Side-chain swaps in a minibinder against glucose 1-dehydrogenase

The target was a bacterial glucose 1-dehydrogenase, an enzyme that oxidises glucose using a nicotinamide cofactor.

Target sequence: MSGSGSRGVGGEAPHGSRGVGGEAPHGSRGVGGEAPHRRLAGKVALITGAARGQGAAAARLFSAEGAGVVVADVLQREGEQVAAELSAAGSRARFVRLDVAVDADWRRAVETAERALGGLDVLVNNAGVPRAKGVEGTSEEEWEHVIGVNQKGAWLGMRAALPAFRRRGGGAVVNTSSIYGVVGTASSTAYHASKGAVRALTKQAAVELAREHVRVNCVLPGVIDTPMLADIREDWLRGLLARTPAGRLGRPEEVAQAVLFLASDEASFVTGAELAVDGGYTAA

The starting binder was a helical miniprotein of 88 residues: GREEIKERLRKVLKFALEHPKFIDYGGEILMILGYYAERNDYKKVIEELEEIIKNVERDMKGDPYAKEFVELIEELKKEVEKILEEQQ

The site on the target consisted largely of loops. One ran from G128 to G137 and included P130 and the basic residues R131 and K133. Another presented the small residues T185 to S188, and a third carried the hydrophobic M228, L229 and I232, followed by a helix bearing W236 and L240.

Every structure and binding outcome described here was computed, not measured. A script chose the swaps, applying them in each trial to the best design so far. At the outset this was the starting binder, which could not be placed on the target with confidence.

Trial 1. The swap M31->L was made in the binder's second helix, where the methionine had no reliably assigned contacts. Predicted binding was essentially unchanged. Replacing a flexible hydrophobic side chain with a branched one left the binder's placement uncertain, so little could be learned about the position. The starting design was retained.

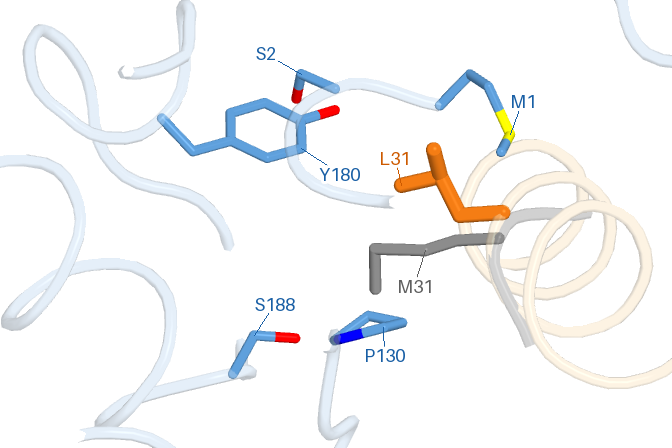
The binder swap M31->L, with the old side chain in gray, the new one in orange and target residues, including P130, Y180 and S188, in blue. The close-ups each come from a single predicted structure, whose polar contacts are dashed; a bond that most other predictions lack is treated as absent in the text.

Trial 2. In the first helix, L17->H put a polar ring in place of a leucine that likewise had no established partner. The variant was neither a better nor a poorer predicted binder. It still lacked a well-defined position on the target, and the swap was dropped.

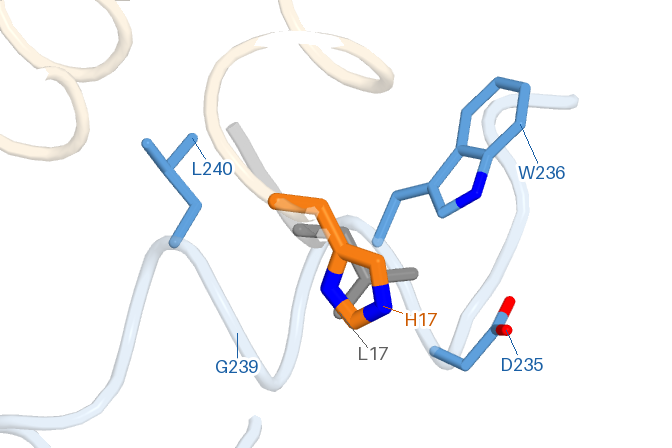
The binder swap L17->H, with target residues D235, W236, G239 and L240.

Trial 3. Three swaps were combined: L17->S in the first helix, and E48->D and N55->Q in the third. None of the old residues had dependable contacts. Predicted affinity increased, and this became the best design so far. The binder now took up a defined position, with its D48 forming a salt bridge to target R131 and both packing against target A132 and hydrogen bonding to its backbone. Binder Q55 hydrogen bonded to the A132 backbone and to target S187, while binder S17 only grazed target W236 and G239. The shorter acid and longer amide may have had the right reach to anchor the third helix across two loops, although no single swap could be credited.

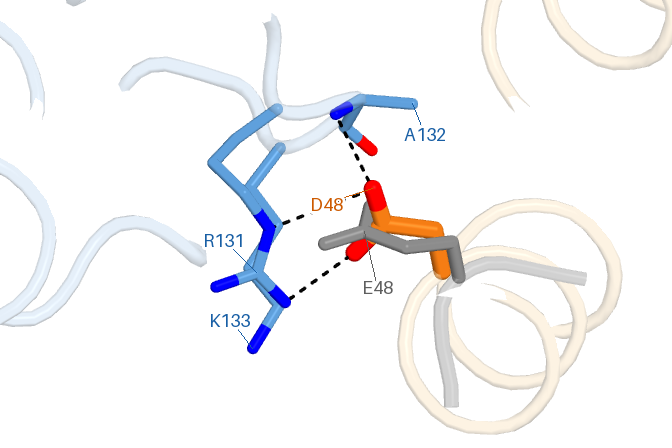
The binder swap E48->D, with target residues R131, A132 and K133.

Trial 4. The swap L13->K altered a first-helix leucine that rested against target L240. The result was a far poorer predicted binder and was discarded. No reliable placement remained. The leucine had probably been part of a hydrophobic contact with the target's helix, where burying a charged amino group would be costly.

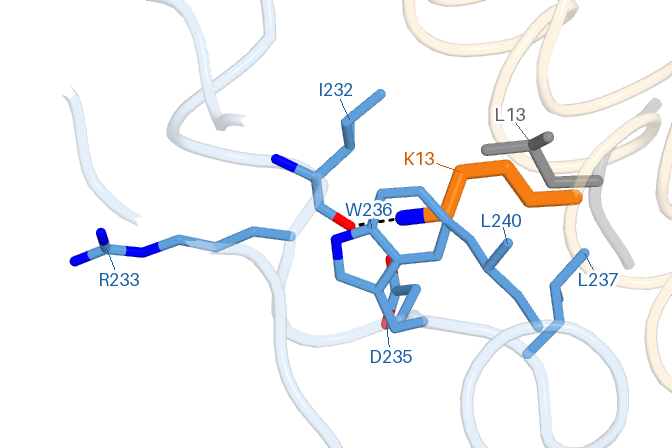
The binder swap L13->K, with target residues including I232, W236, L237 and L240.

Trial 5. Binder K6, in the first helix, lay against target M228 before the swap K6->R. Predicted affinity stayed about level, and the lysine was kept. The arginine preserved that packing and added a salt bridge to target D231 and a hydrogen bond to the backbone of target A230. Elsewhere, binder Q55 lost its bond to the target's A132 backbone, so gains and losses may have cancelled.

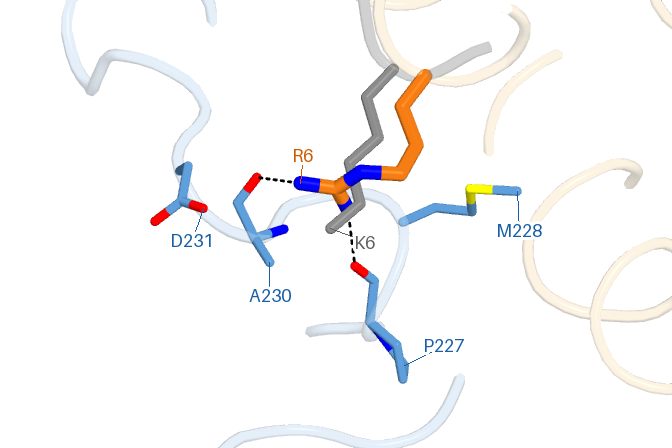
The binder swap K6->R, with target residues P227, M228, A230 and D231.

Trial 6. This trial paired A37->G in the second helix with E47->I in the third. The alanine had lightly touched target M228, and the glutamate had formed a salt bridge with target R131 while lying near the like-charged target E142. Predicted binding was weaker, and neither swap was adopted. Binder G37 still brushed M228, and binder I47 made only glancing contact with target R131 and K133. The binder's L33 and E38 gained contacts around M228, but its L9, I23 and E28 stopped packing against target M228, G239 and S187, respectively. Glycine may have loosened the helix and shifted the fit, though its effect could not be separated from that of the isoleucine.

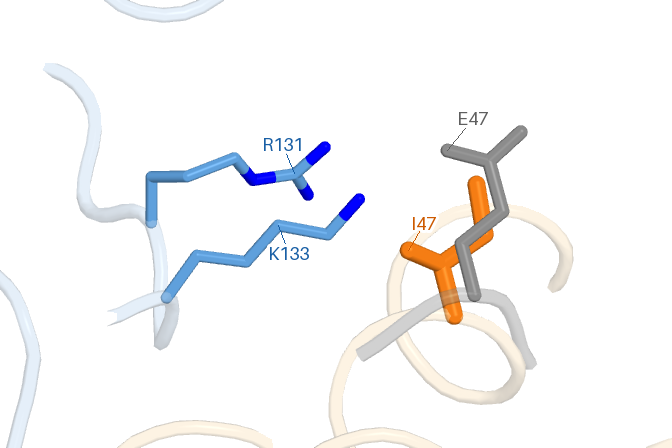
The binder swap E47->I, with target residues R131 and K133.

Trial 7. The swap Y35->F removed the hydroxyl from a second-helix tyrosine that lay along target G128, V129 and P130 and hydrogen bonded to the G128 backbone. There was no appreciable change in predicted affinity, so the tyrosine stayed. Phenylalanine lost the hydrogen bond but kept the packing, suggesting that the ring mattered more than the hydroxyl.

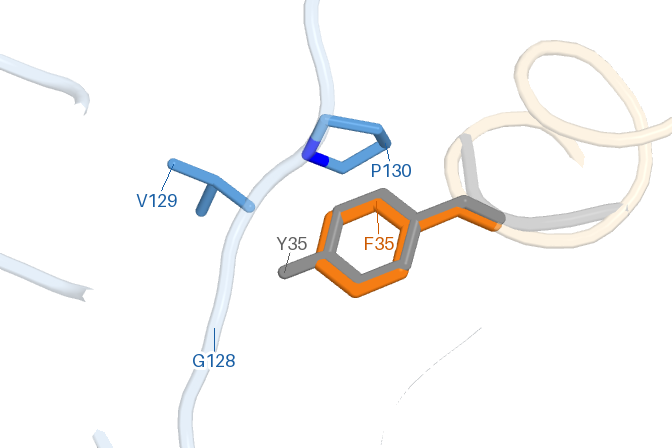
The binder swap Y35->F, with target residues G128, V129 and P130.

Trial 8. The second helix received L33->F, Y35->R and R39->K together. The leucine had made marginal contact with target M228, the tyrosine had covered target G128 to P130, and the arginine had leaned on target L75. The variant was expected to be a weaker binder and was set aside. Its position on the target became uncertain, leaving no new contacts to interpret. Exchanging an aromatic ring for a flexible, charged side chain at binder position 35 was a plausible cause, but either of the other swaps could have contributed.

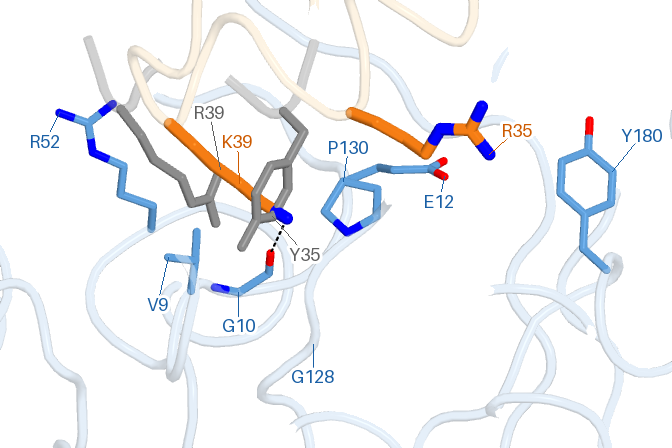
The binder swaps Y35->R and R39->K, with target residues including R52, G128, P130 and Y180.

Trial 9. In the third helix, K44->L replaced a lysine that just reached target R131. Predicted binding remained much the same, and the swap was not carried forward. The leucine made equally slight contact, while binder R39 gained a salt bridge to target D73 and binder E28 lost its packing against target S187. Position 44 appeared too peripheral for its charge to matter much.

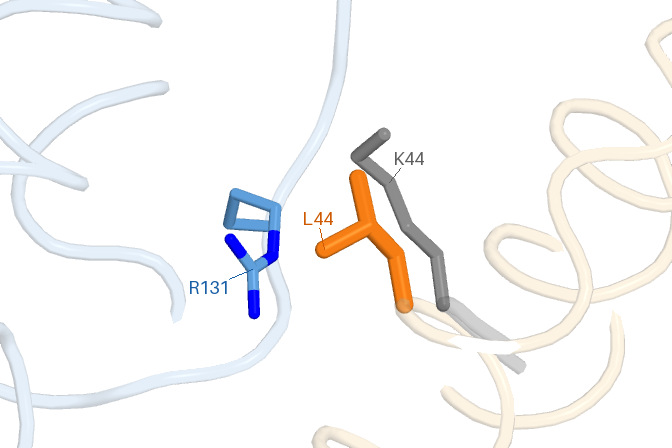
The binder swap K44->L, with target residue R131.

Trial 10. The swap E51->D shortened a third-helix acid that packed against target K133. This gave a better predicted binder, which became the best design so far. The aspartate kept that contact and added a hydrogen bond to the backbone of target G134. Binder D48 now also packed against target R131 and K133, and binder R58 formed a salt bridge with target E136. The shorter side chain probably let the helix settle closer to the loop, benefiting its neighbours as well.

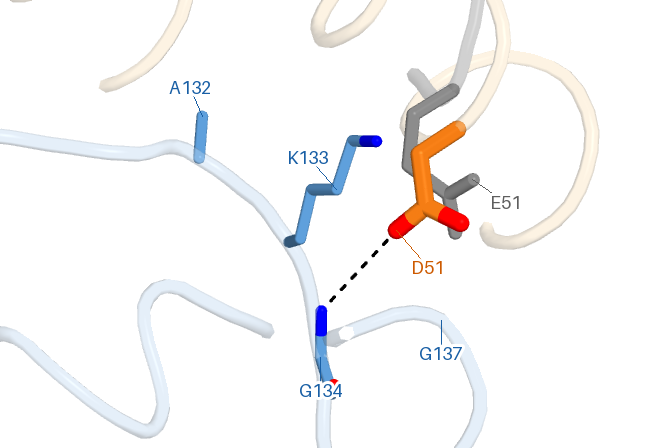
The binder swap E51->D, with target residues A132, K133, G134 and G137.

Trial 11. At the adjacent position, I52->V trimmed one carbon from an isoleucine that sat against target A132. Predicted affinity decreased sharply, and the isoleucine was retained. The valine made no consistent contact with the target. The losses spread to the other helices: binder R10 and M31 no longer packed against target I232 and P130, respectively, and binder E28 lost a hydrogen bond to target S188. Such distant effects suggested that the isoleucine helped hold the binder's helices in their binding arrangement.

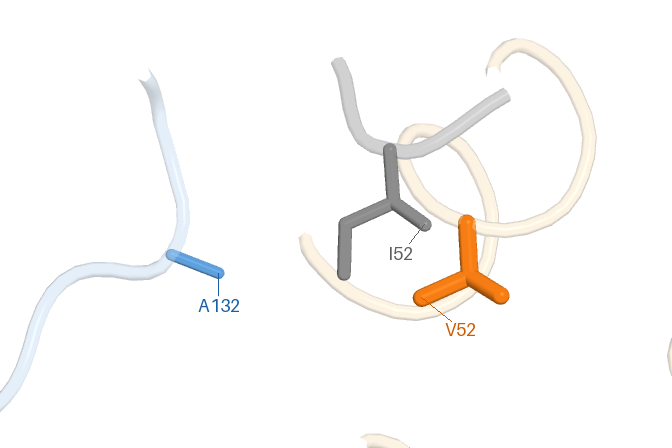
The binder swap I52->V, with target residue A132.

Trial 12. The swaps E47->N and D48->E changed two third-helix acids that formed salt bridges with target R131. The aspartate had also packed along target R131 to K133 and bonded to the A132 backbone. Predicted binding was much weaker, and both swaps were rejected. Binder N47 had no stable target contact. Binder E48 kept the salt bridge and hydrogen bond but packed only against R131. Some contacts appeared, including a salt bridge from binder D51 to R131, but binder E28 lost interactions with target S187 and S188, as did binder I23 with target G239. The longer acid at position 48 may have pushed the helix off the loop, although neither swap was tested alone.

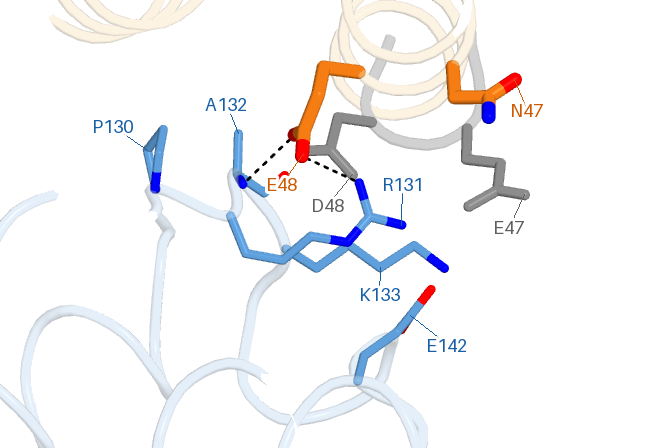
The binder swaps D48->E and E47->N, with target residues P130, R131, A132, K133 and E142.

Trial 13. The swap I32->V shortened a second-helix isoleucine that also contacted target A132. The new design was expected to be a stronger binder and became the best design so far. Despite being smaller, the valine packed across target P130, R131 and A132. Binder S17 gained hydrogen bonds to the backbone of target W236 and G239, and binder L33 settled against target M228. Less bulk at position 32 seemed to permit a closer fit. Binder I52 lost its packing against A132, implying that this contact alone had not explained the cost of I52->V.

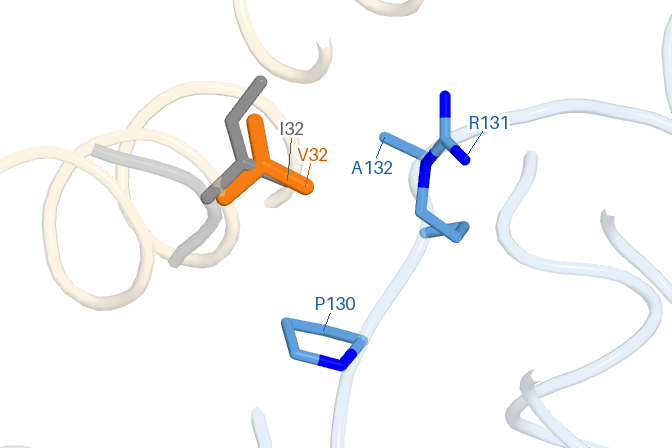
The binder swap I32->V, with target residues P130, R131 and A132.

Trial 14. Here G27->L in the second helix was combined with M60->Q in the third. The glycine had scarcely reached target L240, and the methionine had no persistent target contact. Predicted binding was stronger, and both swaps were carried forward. The leucine packed against target V223 and L240, whereas the glutamine still found no partner. Binder S17 gained packing against target G239 and L240, as did binder L30 against target T226. Filling a hydrophobic gap with a residue that also favors helices was the likelier explanation, though a contribution from M60->Q could not be excluded.

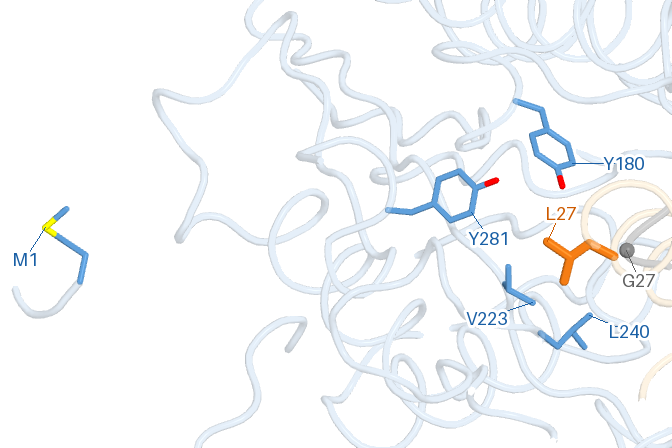
The binder swap G27->L, with target residues including Y180, V223, L240 and Y281.

Trial 15. The swap Y35->F was tried again, now with E47->D. The tyrosine still lay along target G128 to P130, bonded to the G128 backbone, and the glutamate still paired with target R131. Predicted affinity hardly moved, and neither swap was kept. The phenylalanine again preserved only the packing. Binder D47 lost the salt bridge while remaining near target E142, and binder L30 lost its packing against target T226. Neither the tyrosine's hydrogen bond nor this salt bridge therefore appeared essential.

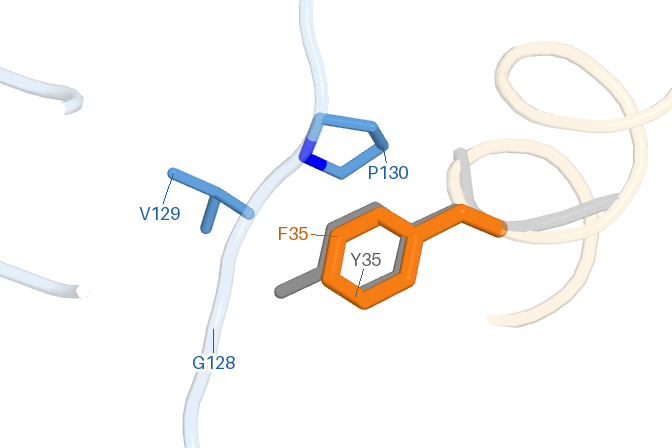
The binder swap Y35->F, with target residues G128, V129 and P130.

The best design overall came from trial 14 and carried L17->S, G27->L, I32->V, E48->D, E51->D, N55->Q and M60->Q. It was a far better predicted binder than the starting design, with a confidently modelled interface.

Final sequence: GREEIKERLRKVLKFASEHPKFIDYGLEILMVLGYYAERNDYKKVIEDLEDIIKQVERDQKGDPYAKEFVELIEELKKEVEKILEEQQ

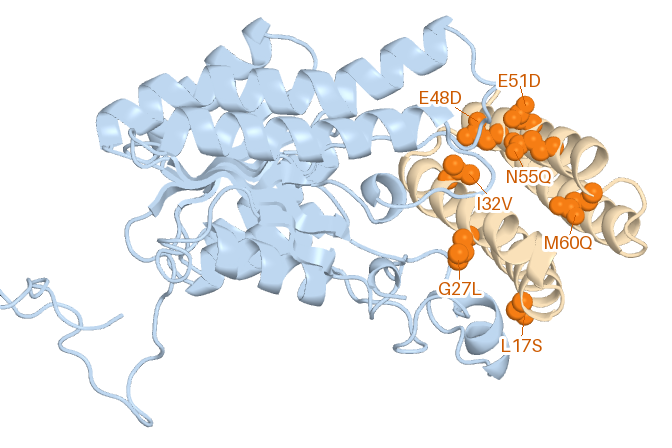
The final complex, with the target in pale blue, the binder in pale orange and side chains that differ from the start as orange spheres.

Against the target's R131 to G134 stretch, the predictions favored short acids at binder positions 48 and 51, able to hydrogen bond to the loop backbone. The target's T185 to S188 loop was met by polar side chains, namely binder D24, E28 and Q55, although the first two were never varied. In the second helix, the favored pattern was a compact valine at 32 and an aromatic ring at 35, both against target P130, with a leucine at 27 reaching target V223 and L240. The first helix met the target's W236 to L240 surface with a hydrophobic leucine at 13 and a small, hydrogen-bonding serine at 17.

The predictions argued most clearly against lysine at binder position 13 and against shortening the isoleucine at 52. Combined swaps also cast doubt on arginine at 35, glycine at 37 and glutamate at 48. Extra salt bridges alone did not ensure a predicted gain, and the favored designs were those whose side-chain lengths appeared to let the helices sit closely against the target.